A tyrosine on a loop stands out at this site on the DinB-like domain-containing protein from Granulicella aggregans. The loop follows a short, mostly hydrophobic helix, and a 78-residue helical minibinder is modelled against both. All structures here, and all verdicts on whether a mutation strengthens, weakens or spares binding, come from computation rather than measurement.

Target sequence: MKDELELLREELELALGGLDSSQTQLRPAATPDKWSIQQIVGHLLRTYAATEKAMEARILKGLPTKAKVTPMQWAAQCLVLGVGYFPSGRIAPEIVCAPLGEEAAPAGILINQLGLALSAMNRKLAAAEALFGSRHRAVNHMALGPLNFAQWSKFHLTHGRHHIKQIVAIRRQHGV

Starting binder: MTSNPELAFFLSILKDLKDDLRDGDKFSKKALRYITDAFNGTKAYLKSLKNRGEITAKEERRVFAMRGTFFALVKKNQ

Co-folded model of the target and the binder:
Amino acid sequence: MKDELELLREELELALGGLDSSQTQLRPAATPDKWSIQQIVGHLLRTYAATEKAMEARILKGLPTKAKVTPMQWAAQCLVLGVGYFPSGRIAPEIVCAPLGEEAAPAGILINQLGLALSAMNRKLAAAEALFGSRHRAVNHMALGPLNFAQWSKFHLTHGRHHIKQIVAIRRQHGV
Amino acid sequence: MTSNPELAFFLSILKDLKDDLRDGDKFSKKALRYITDAFNGTKAYLKSLKNRGEITAKEERRVFAMRGTFFALVKKNQ
């Protein structure tokens, strides 16, 4: 697995460790309309599945994206990938929004789901990289524009760390 | 306010950076280089978007004002 994705898996495991099925339902104390810890994990799982689908679609086409990086997208890549900032307060697109009505699950189940999802996404990233080459910005990112495969892995680390901060904040607020 | 999705995404990152600076945060020389490059790399493109009517003159000026505020806060925190 790419170094960034393995680091992300480890950081997610640490952030979730020890929570029982009731604790994964906890939400920010001041804003109970925000996602619970389990809903944040659901959003991450959907984000990884969306990346797999983008890679699979590009592989089936057999051609890299024709989209070009705009100067604004390049600037956003500098900030997200270079500095490590992901915008707070943005509403997730519907396809990666947290699922509703999930049965409460303890940390052990969520950590296993994330590990399987990250492995599956890594395999699709590796397959697309073998087809298109490591340096080519072959697959378009909805917000950042075309990325190469190292940049895709770094995006997921940056995005995942953003949500880890949310999980850690919820745990701190509730003393768990 | 802005209908240009690229600018909206860029502005939300800039807002977070500015908020952290207002809280007293400092950036490494490498991070400051990335931020400087982001501002410099967008200048001509923003003018082009404005000339095509894809953003307003007010939106272009907002990015320039945020640049000025950003570096003033960097200097203050040093």

The binder's first helix runs along the target's Met72, Ala76, Leu79 and Pro87, and its Asp20 hydrogen-bonds to that loop tyrosine, Tyr85. Its second helix covers the target from Pro71 to Val83. Below, residues numbered 70 or higher are the target's and all others are the binder's. Each round is compared with the baseline, the best design so far.

Round 1 combines L14T and A38K and gives a far poorer predicted binder. In the second helix, Ala38 rests against the target's Ala75 and Leu79; lysine keeps Ala75 but trades Leu79 for Cys78. In the first helix, Thr14 gives up leucine's faint touch on Leu79, and Phe10 loses that residue too. Although Phe39 moves in, these polar replacements probably suit the hydrophobic patch badly.

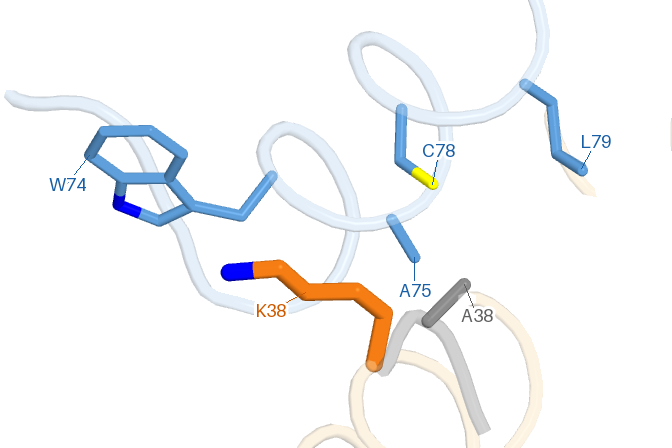
A38K beside the target's Trp74, Ala75, Cys78 and Leu79, with the old side chain gray, the new one orange and target residues blue. These views use one predicted model apiece and draw its polar contacts as dashes; the text counts only contacts that most of the models share.

Round 2, S12A with A65S, is predicted to be beneficial. Ala12, in the first helix, keeps serine's contact with the target's Pro87 and adds Arg90, while Phe27 gains Val83. Position 65, in the third helix, stays out of the interface. Alanine favors helices and suits a proline ring, making it the likelier contributor, though it is not tested alone. Both mutations enter the baseline.

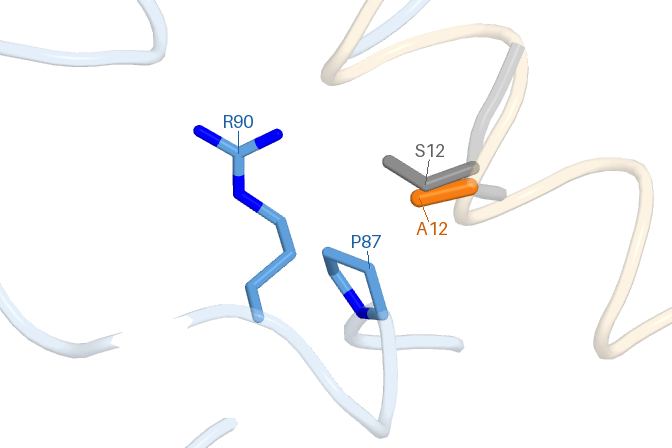
S12A with the target's Pro87 and Arg90.

In round 3, L7Y and A12Y are predicted to diminish binding. Tyr12 meets the same Pro87 and Arg90 as alanine, and Tyr7 only grazes Met72, as leucine does. The rings find no new partners and Ile35 slips off Val83, so the added bulk may simply be awkward here.

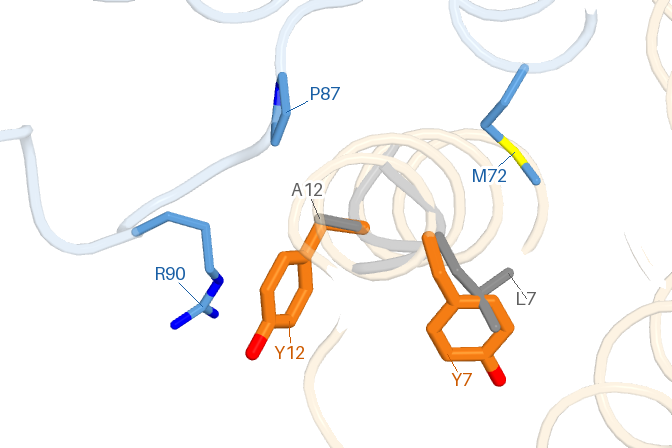
A12Y and L7Y with the target's Met72, Pro87 and Arg90.

Round 4 brings Y34S and A38F, and the design is much less likely to bind, by the model. No reliable bound arrangement emerges, so the new contacts cannot be read. In the baseline, Tyr34 covers the target's Cys78, Gly82 and Val83. Serine offers far less surface, and phenylalanine may not fit where Ala38 meets the target helix.

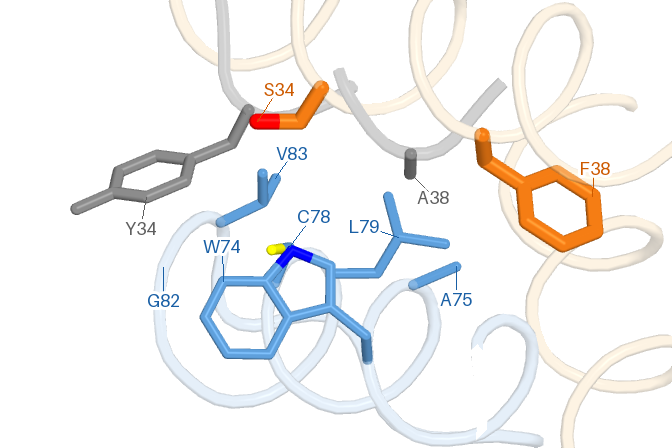
A38F and Y34S with the target's Trp74, Ala75, Cys78, Leu79, Gly82 and Val83.

Round 5 pairs E6M with A38Y and is predicted to be severely damaging. Again the model cannot place the binder with confidence. Methionine cannot reproduce the hydrogen bond from Glu6, early in the first helix, to the target's Thr70, and tyrosine puts another large ring in the space alanine fills at 38.

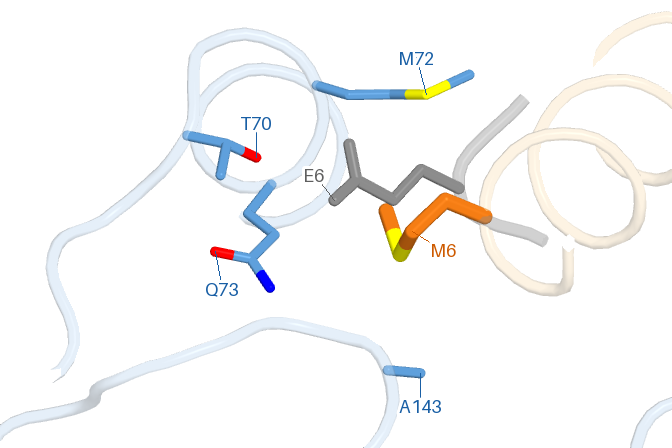
E6M with the target's Thr70, Met72, Gln73 and Ala143.

Round 6, D37Y plus A38L, is predicted to diminish binding sharply. Asp37 lies against the target's Trp74, a contact tyrosine fails to keep. Leu38 holds Ala75 and Leu79 and adds Cys78, yet Phe10 leaves Leu79, and Phe27 and Ala31 leave Val83. Charged, aromatic and aliphatic replacements at 38 have all fared badly, each with a companion mutation, which suggests that size is the trouble.

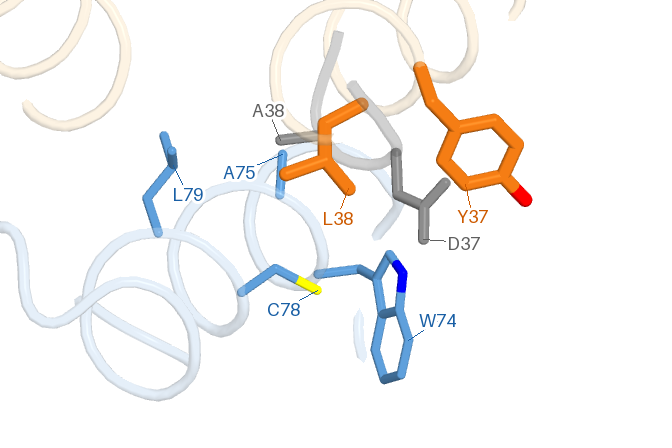
A38L and D37Y with the target's Trp74, Ala75, Cys78 and Leu79.

With F9M and D25E, round 7 is a poorer predicted binder. Phe9 reaches from the first helix to the target's Ala76, Val80, Phe86, Pro87, Arg90, Ala143 and Leu144, whereas methionine retains only Pro87. Loop position 25 brushes Tyr85 with either acid. The likely cost is the ring, which fills this hollow better than a flexible chain.

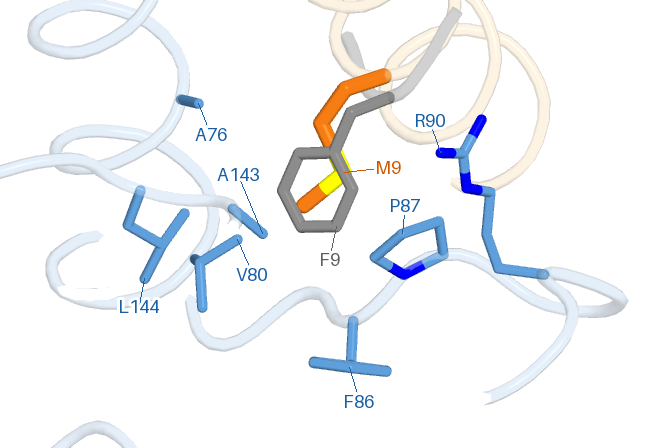
F9M with the target's Ala76, Val80, Phe86, Pro87, Arg90, Ala143 and Leu144.

Round 8 introduces F10Y and T42H, predicted to be strongly deleterious. Tyr10 keeps phenylalanine's contacts with Met72 and Ala75 but loses Leu79, perhaps because a hydroxyl is unwelcome on this greasy surface. In the second helix, His42 abandons threonine's contact with Met72 and hydrogen-bonds to the backbone of Pro71. That bond comes with Phe27 and Ala31 losing Val83, hinting at a disturbed fit.

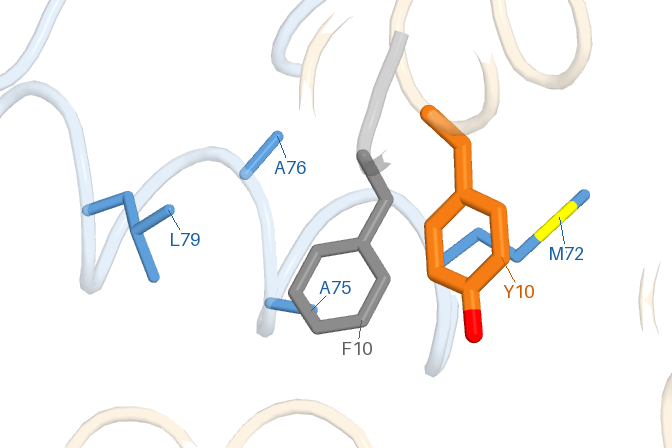
F10Y with the target's Met72, Ala75, Ala76 and Leu79.

In round 9, E6N and T42M leave the design less likely to bind, by the model. Asn6 still touches Met72 but, being shorter than glutamate, lacks the hydrogen bond to Thr70. Met42 keeps Met72 and adds Ala75. Meanwhile Phe10, Ala12 and Ile13 lose Met72, Pro87 and Ala76 respectively, so the first helix appears less well seated.

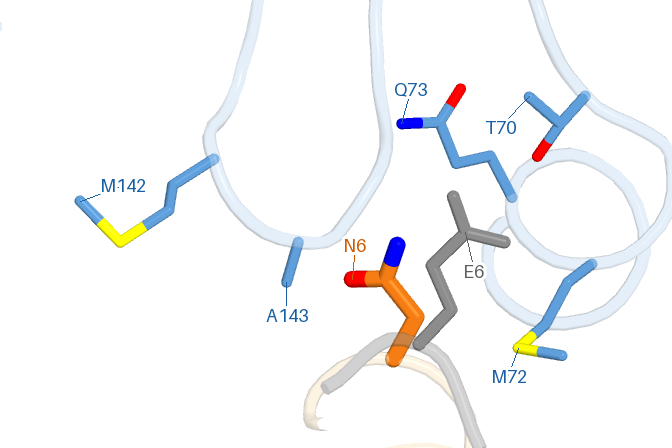
E6N with the target's Thr70, Met72, Gln73, Met142 and Ala143.

Round 10 tries F27Y and A31M, and the result is a much poorer predicted binder. Phe27, in a binder loop, spans the target's Val83 and Tyr85; tyrosine gains a hydrogen bond to Tyr85 but lets go of Val83. Met31, in the second helix, touches Val83 just as alanine does. Crowding is possible, but the contacts do not explain so large a drop.

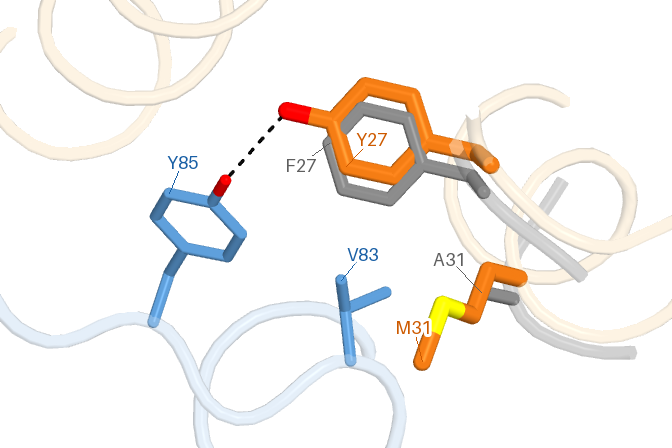
F27Y and A31M with the target's Val83 and Tyr85.

Round 11, A8E with A12E, is predicted to be highly damaging. Glu12 stays against Pro87 and turns alanine's contact with Arg90 into a salt bridge, while Glu8 loses alanine's marginal touch on that arginine. Glu6 gains a hydrogen bond to Gln73, but Ile13 loses Ala76. An exposed salt bridge often earns little, and, like tyrosine, glutamate may be too large at 12.

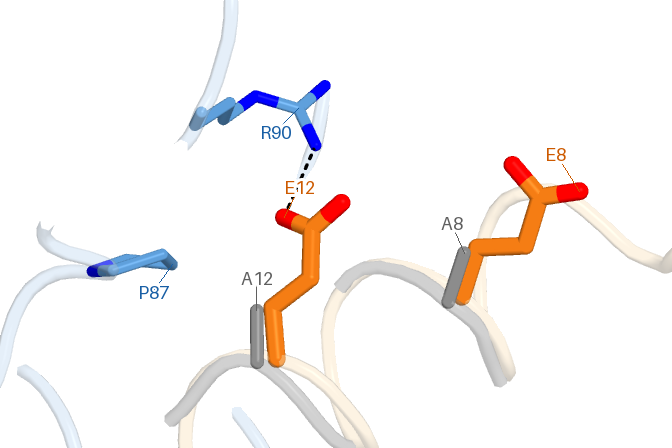
A12E and A8E with the target's Pro87 and Arg90.

Round 12 makes L17I and Y34N, which are predicted to boost binding. Ile17, in the first helix, meets Leu79 and Tyr85 as leucine does. Asn34 keeps tyrosine's contacts with Cys78 and Gly82 but drops Val83. Leu14 now settles onto Leu79, while Ala12 loses Pro87. A compact side chain at 34 may allow a closer fit, though the credit cannot be divided. This design becomes the baseline.

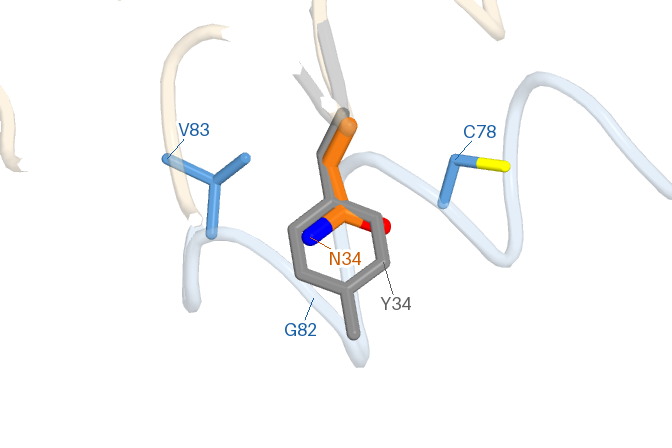
Y34N with the target's Cys78, Gly82 and Val83.

In round 13, F9Y and I13F make binding far less likely, by the model. Phe13 keeps isoleucine's Ala76, Leu79 and Pro87 and spreads to Val80, Tyr85 and Phe86. A helical turn away, Tyr9 loses Ala76, Phe86 and Leu144. Leu14, Phe27 and Asn34 also shed contacts. The enlarged side chains probably compete for one hollow and prop up their neighbors.

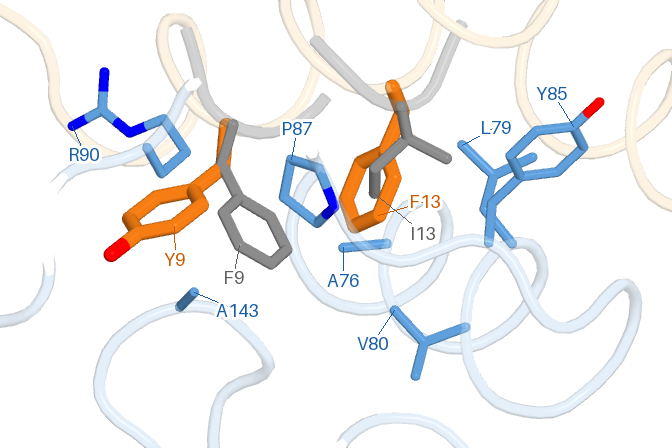
F9Y and I13F with the target's Ala76, Leu79, Val80, Tyr85, Pro87, Arg90 and Ala143.

Round 14, L14Q and L46A, is predicted to be very deleterious. Leu14 touches Leu79 and Leu46, in the second helix, touches Met72, but neither replacement holds on to the target. Ile13 trades Ala76 for Tyr85, Phe27 loses Val83 and Asn34 loses Cys78. Both leucines plausibly support the binder's own helix packing as well as the interface.

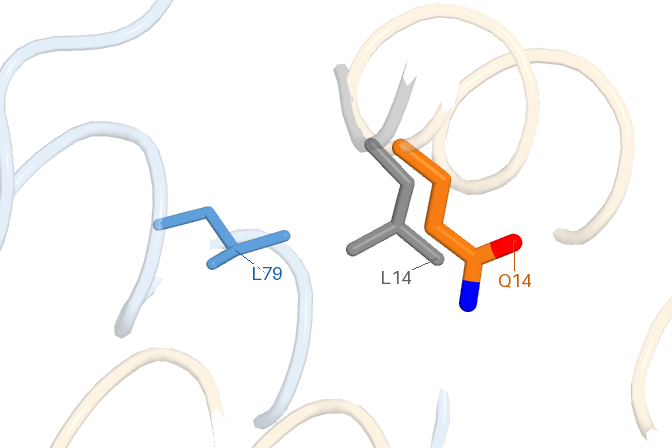
L14Q with the target's Leu79.

Round 15 couples N34H with T42A and yields a poorer predicted binder. Histidine retains Gly82 but not asparagine's contact with Cys78. Ala42 only skims Met72 and Ala75, where threonine sits firmly against Met72, and Ala31 loses Val83. The second helix seems to lose grip at several points.

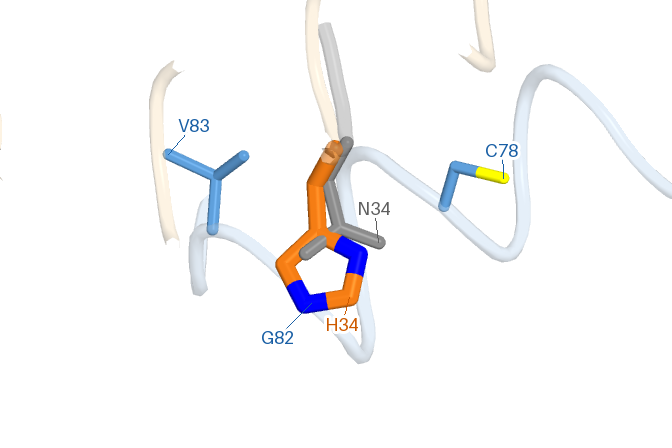
N34H with the target's Cys78, Gly82 and Val83.

In round 16, L14K and N34Q are predicted to diminish binding greatly. Lys14 loses Leu79, making this another polar replacement for that leucine to accompany a steep decline. Glutamine, one carbon longer than asparagine, leaves Cys78 and Gly82 for Val83. Although Ala12 regains Pro87, Ile13 loses Ala76 and Asp37 loses Trp74, suggesting that both helices are affected.

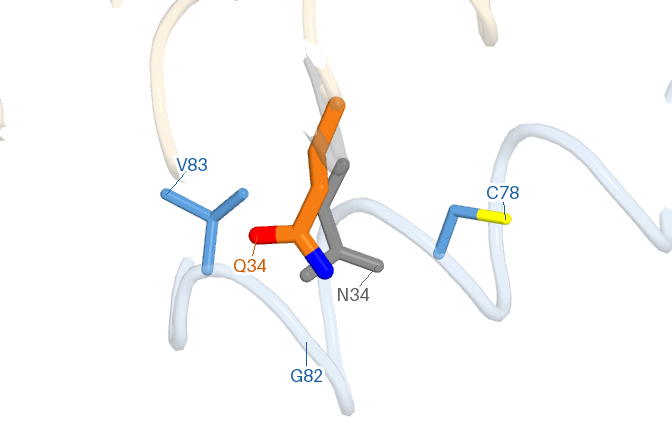
N34Q with the target's Cys78, Gly82 and Val83.

Round 17, D16P with I35M, is predicted to be advantageous. Pro16, in the first helix, stays against Tyr85 but gives up aspartate's hydrogen bonds to the side chain and backbone of Ser88. Met35 makes steady contact with Val83, which isoleucine only grazes in the baseline. Ile13 adds Val80 and Tyr85, and Ala12 recovers Pro87. Proline often strains a helix, but here better nonpolar contact may outweigh both that and the lost bonds. The pair is carried into the baseline.

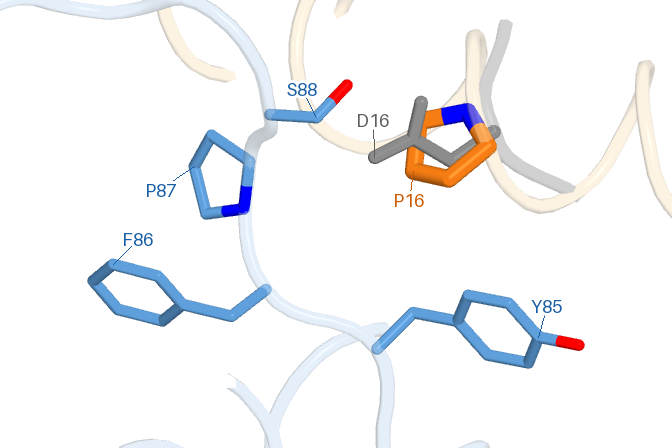
D16P with the target's Tyr85, Phe86, Pro87 and Ser88.

Round 18 combines I13W and N34Q for a far poorer predicted binder. Trp13 reaches Phe86, Arg90 and Leu144 and hydrogen-bonds to the backbone of Ala143, but abandons isoleucine's Leu79 and Tyr85. Gln34 again swaps Cys78 and Gly82 for Val83. The binder shifts on the target, with Phe9 and Ala12 losing Pro87 and Phe10 losing Leu79. As with phenylalanine, a large ring at 13 seems to gain contacts at its neighbors' expense.

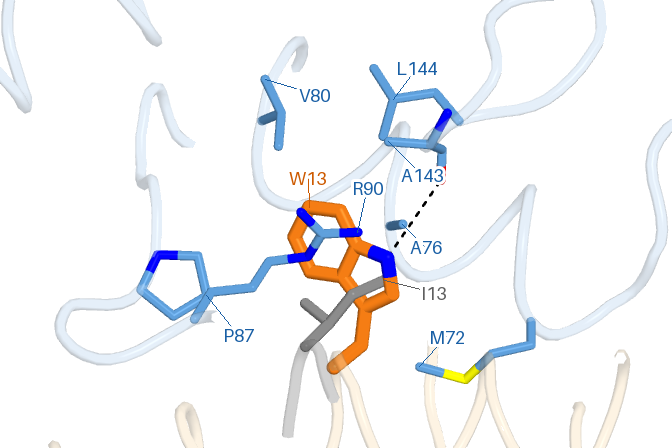
I13W, with the old binder laid onto the new pose, beside the target's Met72, Ala76, Val80, Pro87, Arg90, Ala143 and Leu144.

The best design overall comes from round 17 and carries S12A, D16P, L17I, Y34N, I35M and A65S. It is a far better predicted binder than the start, and its interface is modelled with confidence.

Final binder: MTSNPELAFFLAILKPIKDDLRDGDKFSKKALRNMTDAFNGTKAYLKSLKNRGEITAKEERRVFSMRGTFFALVKKNQ

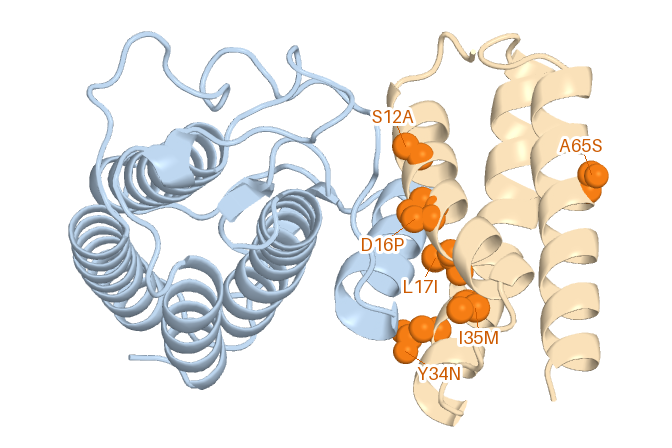
The whole final complex, target pale blue and binder pale orange, with side chains that differ from the start as orange spheres.

For this target, the predictions favor a close, largely hydrophobic fit, although paired mutations leave each position's role an inference. The binder's first helix does best with phenylalanine at 9, reaching the target's Ala76, Pro87, Ala143 and Leu144, and at 10, over Met72, Ala75 and Leu79. Aliphatic Ile13, Leu14 and Ile17 surround Leu79. Pro16, Asp20 and Phe27 meet Tyr85, and Glu6 hydrogen-bonds to Thr70. Along the second helix, the favored design has compact Asn34 at Cys78 and Gly82, Met35 at Val83, Asp37 at Trp74, and Thr42, Tyr45 and Leu46 around Met72. Alanine is preferred at 12 and 38, where the target appears to leave little room.

The predictions argue against bulk at 12 and 38, aromatic rings at 13, polar residues at 14, glutamine at 34, and replacing the phenylalanines at 9, 10 and 27. They also caution against chasing a hydrogen bond or salt bridge that costs the surrounding nonpolar contacts.